# Redesigning a minibinder for a pyridoxamine 5'-phosphate oxidase domain protein

The target was a pyridoxamine 5'-phosphate oxidase N-terminal domain-containing protein from the Terrabacteria group.

Target sequence: MLSWRNFSDLEPDLATLGEEIIERTGMVMLGTLRKDGSPRISPVEVLFSEGQLYLGMMWRSKKALDLLRDPRCTVHSATSNRDGSQGDFKVFGKAVPVSDLEERRRYSEAVYEKIGFKPEEPEFHLFSIDVESAALVEFKNEEMTHRVWKAD

Starting binder sequence: MKLNKKERKGIRFFIRLFKFMIRDTKPGEEFPEDTKDDLAETSIELIKMLKKILRDNGESEQVNDIIEQARKAKKEIKLKNILNVIDMLEELLS

This is the structural model for those sequences.
Amino acid sequence: MLSWRNFSDLEPDLATLGEEIIERTGMVMLGTLRKDGSPRISPVEVLFSEGQLYLGMMWRSKKALDLLRDPRCTVHSATSNRDGSQGDFKVFGKAVPVSDLEERRRYSEAVYEKIGFKPEEPEFHLFSIDVESAALVEFKNEEMTHRVWKAD
Amino acid sequence: MKLNKKERKGIRFFIRLFKFMIRDTKPGEEFPEDTKDDLAETSIELIKMLKKILRDNGESEQVNDIIEQARKAKKEIKLKNILNVIDMLEELLS
């Protein structure tokens, strides 16, 4: 399991391209596991900051409760068109709860600067994503290419 | 009412988020249950932000109307009600 920084150090081109795709919308589609094991997909705001891939969630939201029960997740870039020509990036990994108050405060300030909305203590959930695998699909000159990385 | 840069940015964020969540829904269709949950949560957070704008800038009938429309959209999660919230937010920015 690698932090975003550690993943980026090992795969700088893949991490840069993935971040660029995600930042086009600033949103990801997050896959989580319900209590019965069935999948949930939810749009979530993303912040890349201080070497972390952060996901902030509203207090007691179902997706946050899923992750507190079972941290396994998929983070997928938001689809912008039907034919996939904008490319896709996804990460498989685990959501790590952020409980350190100073880290949470810095997140709140950074996301406020980015989007104009500031989560306030204690009423938000914050996770950093540790990466197990990543995949990029891009479409250039009418050709589709794939890049896949997996942690050992 | 004069909105500062951050307030305008926050309003644009909610417009983008609502539009994203409804992007594939046709008139008359029901939202999937997870989408309804997300729309309700977003409406609650929008109301919180709009109330802060009122505290920081003073009362505004326009902003209060948006709060009431957001409450209606949270209570009855239909495409028409979400579109009305979006339209009123866009009008606030114009």
């Amino acid at each position: 399991m690698l932090s975003w920084r550690n993943f980026s150090d090992l795969e700088p081109d893949l991490a840069t391209l993935g971040e660029e795709i995600i930042e086009r919308t600033g949103m990801v589609m997050l896959g989580t596991l319900r209590k019965d094991g069935s999948p949930r997909i939810s749009p979530v705001e993303v912040l890349f900051s201080e070497g972390q891939l952060y996901l902030g969630m509203m207090w007691r939201s179902k997706k946050a409760l899923d992750l507190l029960r079972d941290p396994r997740c998929t983070v997928h870039s938001a689809t912008s068109n039907r034919d996939g020509s904008q490319g896709d990036f996804k990460v498989f990994g685990k959501a790590v709860p952020v409980s350190d108050l100073e880290e949470r405060r810095r997140y709140s300030e950074a996301v406020y600067e980015k989007i104009g909305f500031k989560p306030e203590e204690p009423e938000f959930h914050l996770f950093s994503i540790d990466v197990e695998s990543a995949a990029l699909v891009e479409f250039k000159n009418e050709e589709m290419t794939h890049r896949v990385w997996k942690a050992d | 009412m004069k909105l500062n840069k951050k307030e305008r940015k926050g309003i644009r964020f909610f417009i983008r988020l609502f539009k994203f969540m409804i992007r594939d829904t046709k008139p008359g269709e029901e939202f999937p249950e997870d989408t309804k949950d997300d729309l309700a949560e977003t409406s609650i957070e929008l109301i919180k932000m709009l109330k802060k704008i009122l505290r920081d800038n003073g009362e505004s009938e326009q902003v209060n109307d948006i709060i009431e429309q957001a409450r209606k959209a949270k209570k009855e999660i239909k495409l028409k009600n979400i579109l009305n919230v979006i339209d009123m937010l866009e009008e606030l920015l114009s």

All structures and outcomes here were computed rather than measured, with each replacement judged by its predicted interface.

## Along the binder's first helix

The first candidate was R16Y: a worse binder, by prediction. In the starting design, Arg16 on the binder's first helix hydrogen-bonded to the backbone of target Thr25. With tyrosine there, the binder could not be placed reliably on the target. Arginine's long, flexible side chain may reach a backbone oxygen that a rigid ring cannot. The starting design was kept.

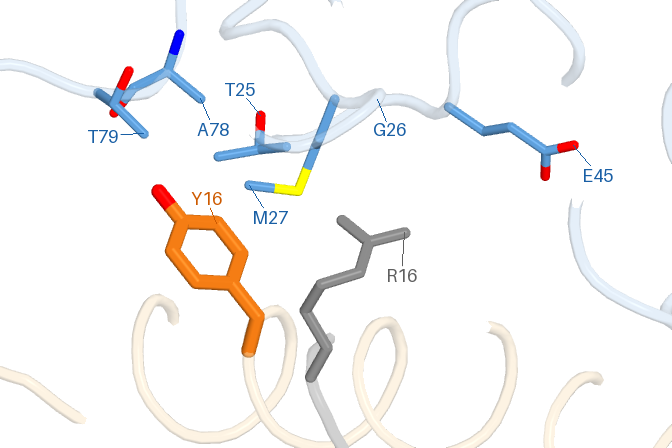
R16Y, with the old side chain in gray, the new one in orange and target residues, including Thr25, Gly26 and Met27, in blue. Here and below, any dashes link polar atoms that lie close in one sampled model; the text goes by what most predictions agree on, which may be fewer bonds.

Against the target, the F13Y/M21I candidate was predicted to perform better than the starting design. Both first-helix positions kept their partners: Tyr13 lay against target Glu45 and Ile115, as phenylalanine had, and Ile21 took over methionine's contact with target Pro43. A hydroxyl may suit a ring beside a glutamate, but neither replacement was tried alone, so the credit could not be divided. Both were carried forward.

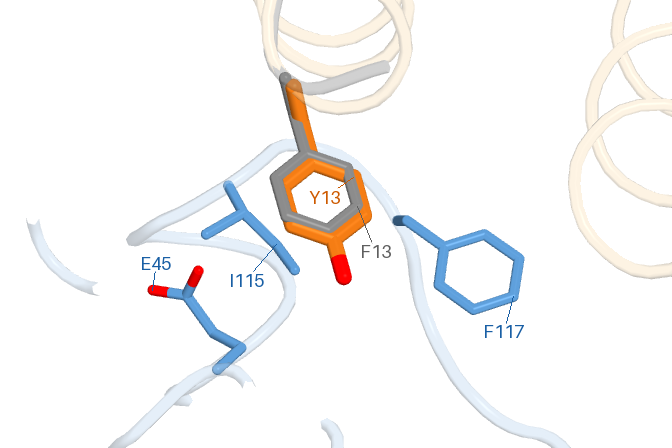
F13Y beside target Glu45, Ile115 and Phe117.

Carrying F14M, the binder was expected to attach less firmly than the best design so far. Phe14, on the first helix, had rested against target Phe117, whereas methionine found no lasting partner. Aromatic rings pack well together, and a thinner, more mobile chain was probably a poor substitute. Phe14 stayed.

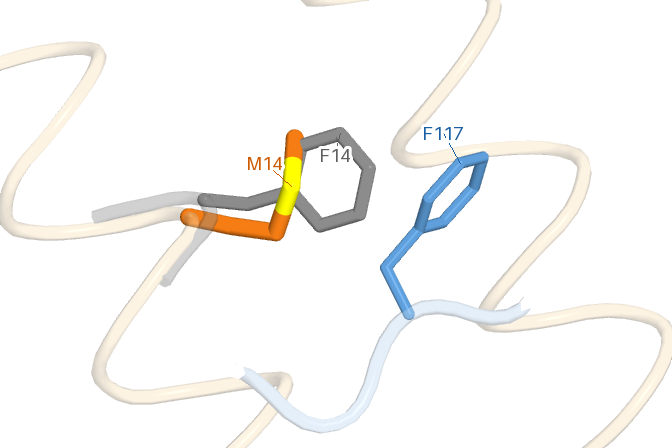
F14M next to target Phe117.

## On and around the second helix

Given A40E, the binder was predicted to bind the target better. Neither alanine nor glutamate at this second-helix position made steady contact with the target, but nearby binder Asp37 gained a salt bridge to target Arg40. The benefit may have been indirect, through a small shift of the helix or added negative charge near a basic part of the target. A40E joined the best design so far.

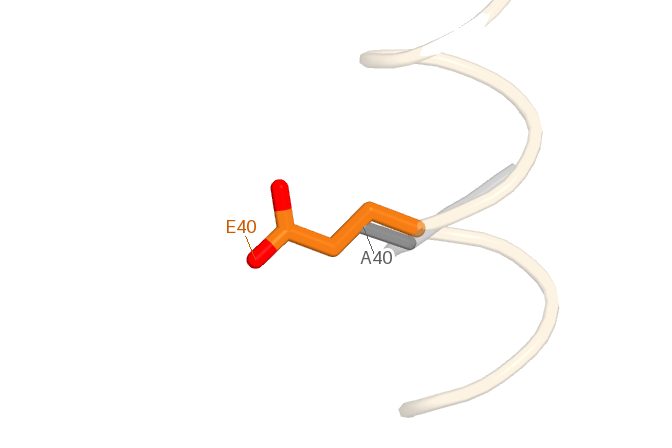
A40E on the binder, with no target residue close enough to be drawn.

Swapped into that design, K51R did not appreciably alter predicted binding. The replacement preserved a positive charge on the second helix, and neither side chain engaged the target. The bridge from binder Asp37 to target Arg40 disappeared at no evident cost, which cast doubt on it as the whole explanation for the previous gain. Lys51 was retained.

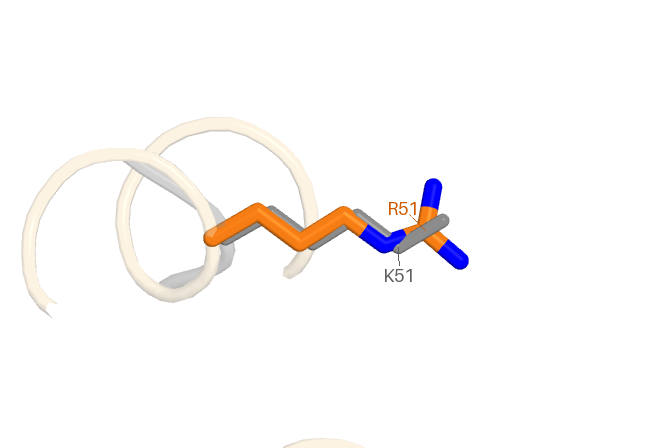
K51R on the binder, with no target residue near enough to show.

Next came E45Q: essentially no change in modelled binding. The binder's own Glu45, on the second helix, lay against target Met58 and Phe117, and glutamine did the same. This suggested that the side chain's shape mattered more than its charge. Elsewhere, binder Asp38 lost its salt bridge to target Lys63. The candidate was set aside.

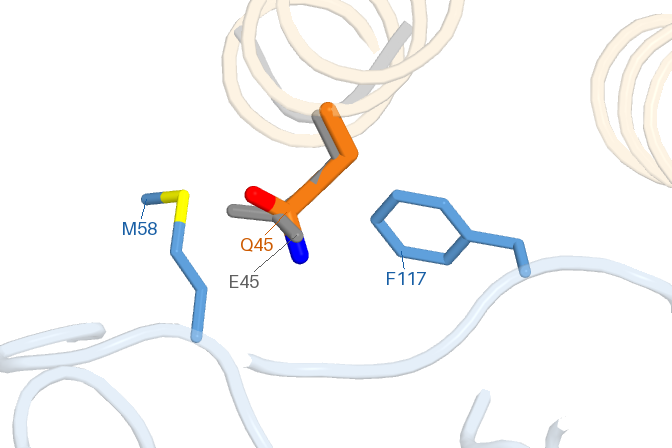
E45Q alongside target Met58 and Phe117.

At the same position, the E45F candidate performed far worse in the prediction than the best design so far. Phenylalanine still touched target Met58 and Phe117, seemingly natural partners for a hydrophobic ring, and binder Lys48 regained a salt bridge to target Glu123 seen in the starting design. The contacts did not explain so large a drop, though the ring may have been too bulky. The binder kept Glu45.

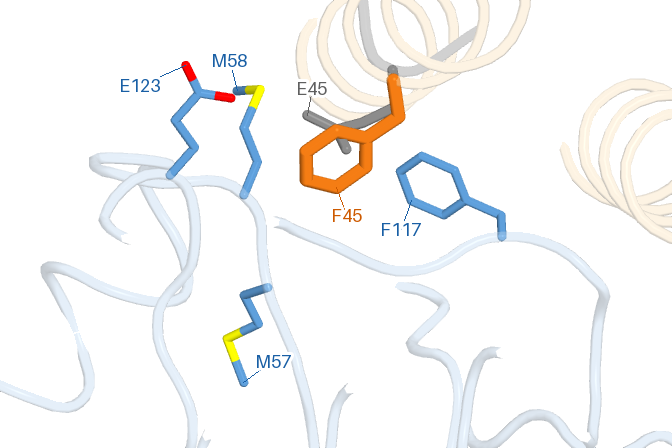
E45F among target Met57, Met58, Phe117 and Glu123.

With L46V, the binder was expected to hold on about as firmly as before. Neither leucine nor the smaller valine at this second-helix position had a consistent target partner, so trimming the side chain apparently took nothing from the interface. The replacement was not adopted.

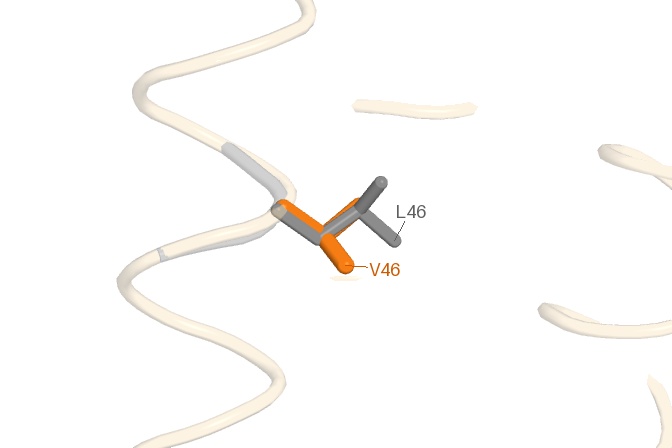
L46V on the binder, with no target residue within drawing range.

## Across the face of both helices

When the binder was given K9Y/L17F/D38M, its predicted binding became far worse. On the first helix, Lys9 had hydrogen-bonded to the backbone of target Glu113 and lain along Lys114, Ile115 and Gly116, while binder Leu17 touched target Met27. On the second, Asp38 had met target Pro43 and paired with target Lys63.

The candidate had no dependable bound arrangement, so its new contacts could not be read. Lost polar interactions or crowding by the larger side chains could have been responsible, and no single replacement could be blamed. All were discarded.

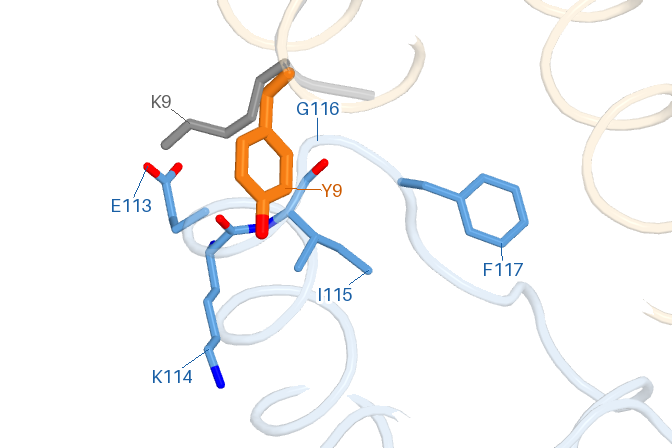
K9Y, with the candidate laid onto the earlier design's pose, beside target residues Glu113 through Phe117.

Introduced alone, Y13E severely impaired computed binding. Binder Tyr13 had leaned on target Ile115. Glutamate kept that contact but brought its negative charge close to target Glu45. Repulsion, perhaps compounded by the loss of the ring's broad surface, was the likely cause, since the uncharged phenylalanine and tyrosine had both been accommodated here. Binder Lys48 again paired with target Glu123, without rescuing the candidate, and Tyr13 stayed.

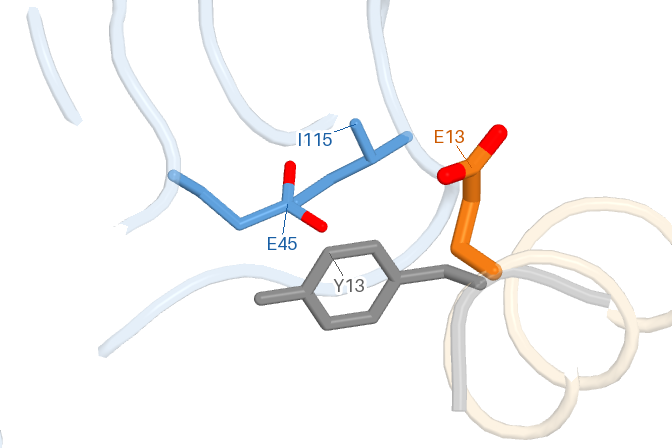
Y13E near target Glu45 and Ile115.

Then came D38E: a weaker binder, as modelled. Like aspartate, the binder's Glu38 touched target Pro43 and formed a salt bridge with target Lys63, and it added a hydrogen bond to target Ser42. Binder Glu41 also gained a hydrogen bond to the backbone of target Lys62, and binder Lys48 paired with target Glu123.

However, binder Ile21 lost its contact with target Pro43. The longer side chain may have nudged the helices out of their preferred fit, a reminder that extra polar contacts need not improve an interface. Asp38 was kept.

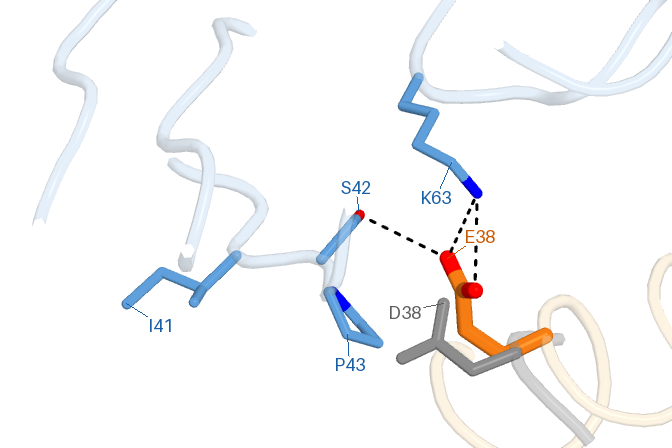
D38E with target Ile41, Ser42, Pro43 and Lys63.

The K6M/G10A candidate performed on par with the best design so far in the prediction. Early in the first helix, Met6 preserved lysine's packing against target Tyr112 and Glu113 but gave up the salt bridge to Glu113. Binder Ala10 retained glycine's backbone-to-backbone hydrogen bond with target Ile115 and added contact with target Gly116. The replacements may each have been neutral, or may have cancelled out. The pair was not taken forward.

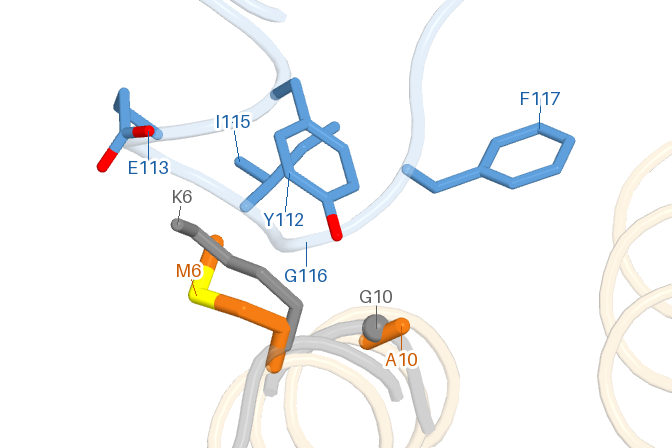
K6M/G10A beside target Tyr112, Glu113, Ile115 and Gly116.

Carrying F20W/D34E/E41T, the binder was expected to attach far less firmly. Phe20, on the first helix, had nestled among target Met29, Pro43 and Ala78, whereas the larger tryptophan touched only Ala78. On the second helix, Asp34 had formed salt bridges with target Arg34 and Arg40, but glutamate held only Arg34. Shortening binder Glu41 to threonine kept the contact with target Ser61 while losing target Met58 and the salt bridge to Lys63.

The changes spread further. Binder Leu17, Ile21 and Asp37 let go of target Met27, Pro43 and Arg40, respectively, while binder Tyr13, Phe14 and Lys48 picked up target Phe117, Met58 and Glu123. This suggested that the whole binder had shifted, although the cause could not be traced to one replacement. None was retained.

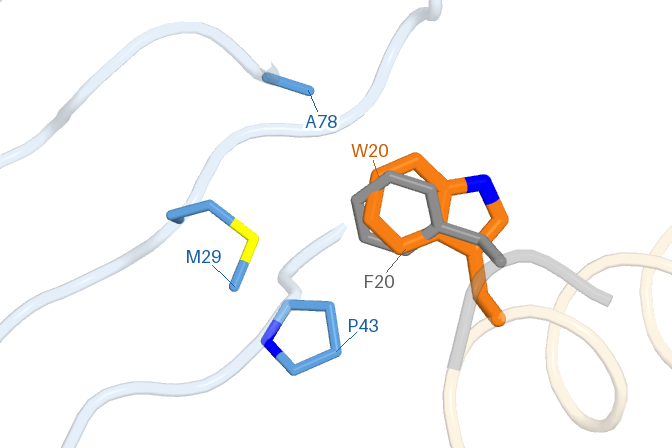
F20W with target Met29, Pro43 and Ala78.

## Around the target's Tyr112 to Glu123 stretch

Given K6M/R23E/E45Q, the binder was predicted to bind better. Met6 again lay against target Tyr112 and Glu113 without lysine's salt bridge, and binder Gln45 kept glutamate's contacts with target Met58 and Phe117. Position 23, on the first helix, had no steady target partner as either arginine or glutamate. Binder Lys48 gained its bridge to target Glu123, while binder Asp37 lost its own to target Arg40.

E45Q alone and K6M alongside G10A had made little difference, so the charge reversal at position 23 was a plausible contributor. It was never isolated, however, and the combination may have been what mattered. This candidate became the best design so far.

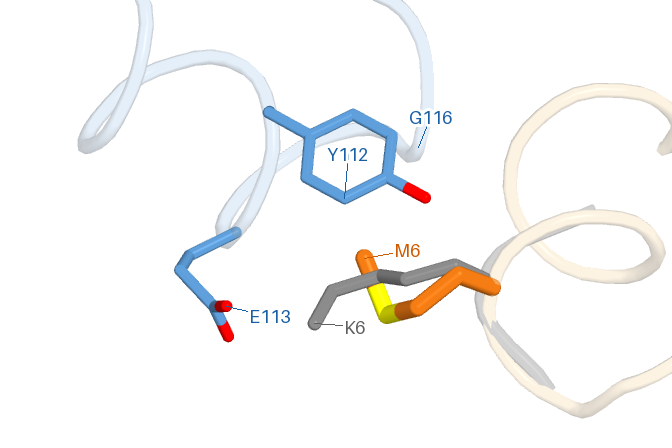
K6M near target Tyr112, Glu113 and Gly116.

Swapped into this new design, F14W/R16E sharply impaired modelled binding. Tryptophan maintained the contact that binder Phe14 had made with target Phe117. Glutamate at binder position 16, though, lost arginine's hydrogen bond to the backbone of target Thr25 and found nothing in its place. A carboxylate cannot donate such a bond, and the result echoed R16Y, although tryptophan's bulk may also have hurt. Both replacements were dropped.

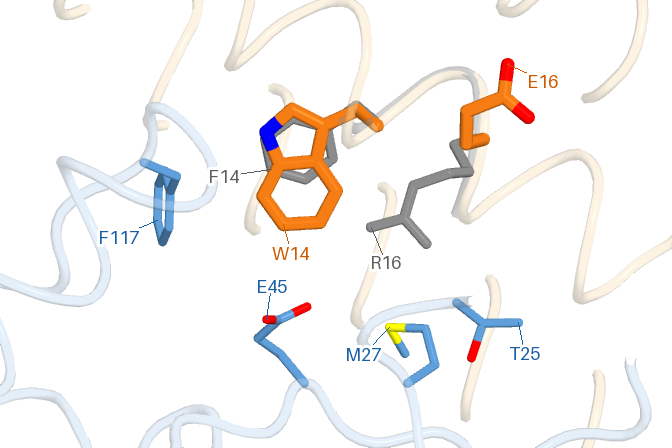
F14W/R16E with target Thr25, Met27, Glu45 and Phe117.

The next candidate was K9D: a far worse binder, by prediction. Binder Lys9 had stretched along target Ile115 and Gly116 and hydrogen-bonded to the backbone of Glu113. With aspartate, the binder's position on the target became uncertain. This short, acidic side chain probably could neither span the same surface nor satisfy a backbone oxygen at the end of the target's helix. Lys9 remained.

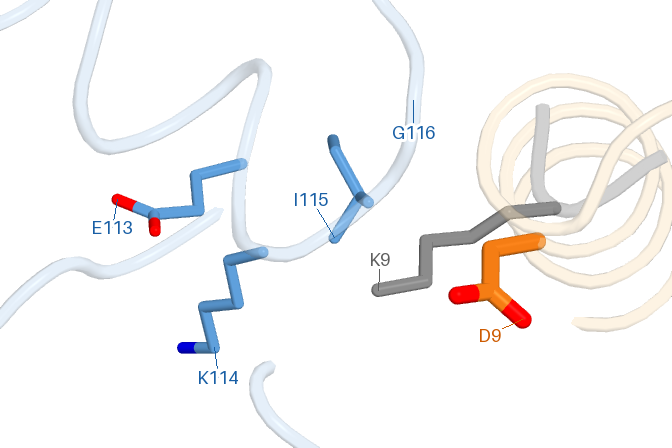
K9D beside target Glu113, Lys114, Ile115 and Gly116.

Against the target, the K48I candidate was computed to perform about as well as the best design so far. On the second helix, it exchanged lysine's salt bridge with target Glu123 for a glancing contact with target Phe117. That bridge had appeared in both better and worse candidates, so it probably contributed little. Lys48 was left in place.

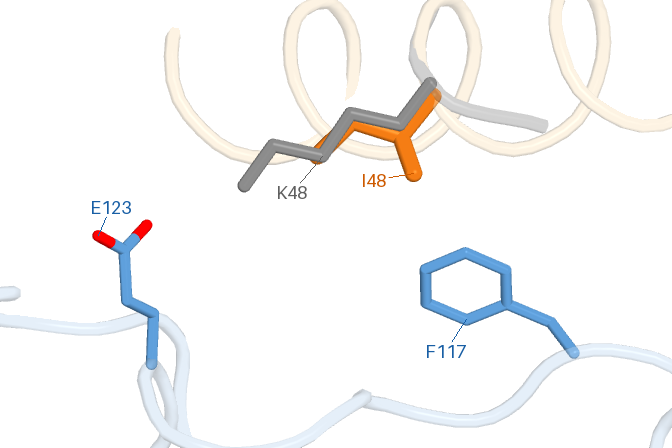
K48I with target Phe117 and Glu123.

Carrying K9F/Q45L, the binder was expected to attach much less firmly. Lys9 had supplied the hydrogen bond to the backbone of target Glu113, and binder Gln45 had rested against target Met58 and Phe117. No trustworthy placement emerged for the candidate. Phenylalanine cannot make lysine's hydrogen bond, which fitted the other results at position 9, but a contribution from leucine could not be excluded. Neither replacement was kept.

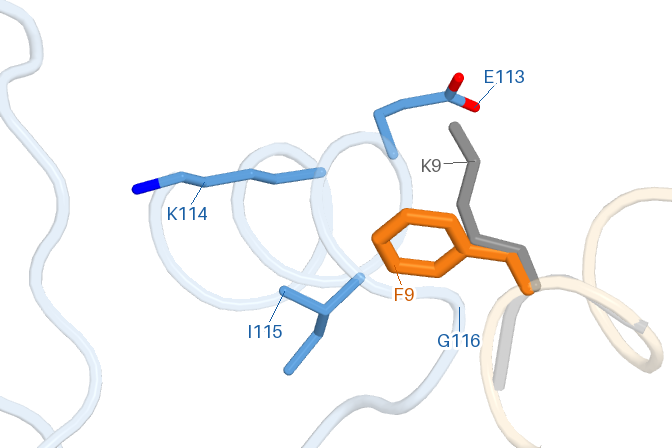
K9F, with the candidate laid onto the earlier design's pose, beside target residues Glu113 through Gly116.

## The interface as a whole

The best design overall carried K6M/F13Y/M21I/R23E/A40E/E45Q. It was predicted to bind far better than the starting design, and its interface was modelled with confidence.

Final binder sequence: MKLNKMERKGIRYFIRLFKFIIEDTKPGEEFPEDTKDDLEETSIQLIKMLKKILRDNGESEQVNDIIEQARKAKKEIKLKNILNVIDMLEELLS

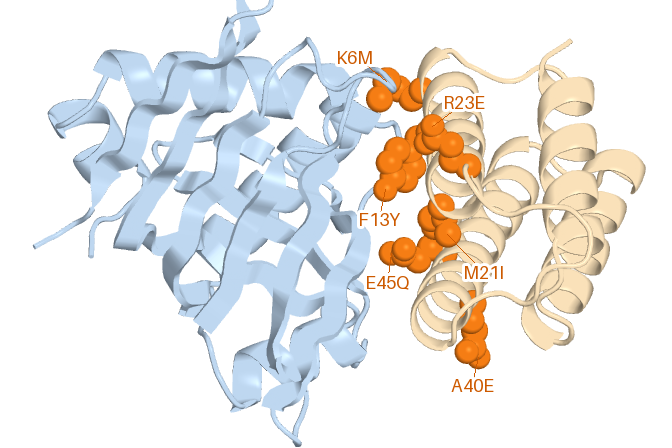
The whole final complex, with the target in pale blue, the binder in pale orange and the side chains that differ from the start as orange spheres.

On the binder's first helix, the predictions favored long, positively charged hydrogen-bond donors at positions 9 and 16, where Lys9 and Arg16 reached the target backbone at Glu113 and Thr25. Between them, they favored aromatic rings, with Tyr13 against target Ile115 and Phe14 against target Phe117. Binder Leu17 and Phe20 extended this hydrophobic face over target Met27, Met29, Pro43 and Ala78, although neither was changed alone.

On the second helix, the favored design presented acidic Asp34, Asp37 and Glu41 to the target's Arg34, Arg40, Lys62 and Lys63. Binder position 38 did better with aspartate than glutamate, and position 45 accepted glutamate or glutamine against target Met58 and Phe117. Glutamate outside the direct contacts helped at position 40 and possibly at 23, while positions 6, 10, 46, 48 and 51 tolerated the replacements tried.

The predictions argued against giving up binder Lys9 or Arg16, placing an acid at position 13 beside target Glu45, trading the ring at binder position 14 for methionine, or putting phenylalanine at binder position 45. They favored preserving the backbone hydrogen bonds and aromatic packing, with side chains sized to fit and negative charge facing the target's basic patch.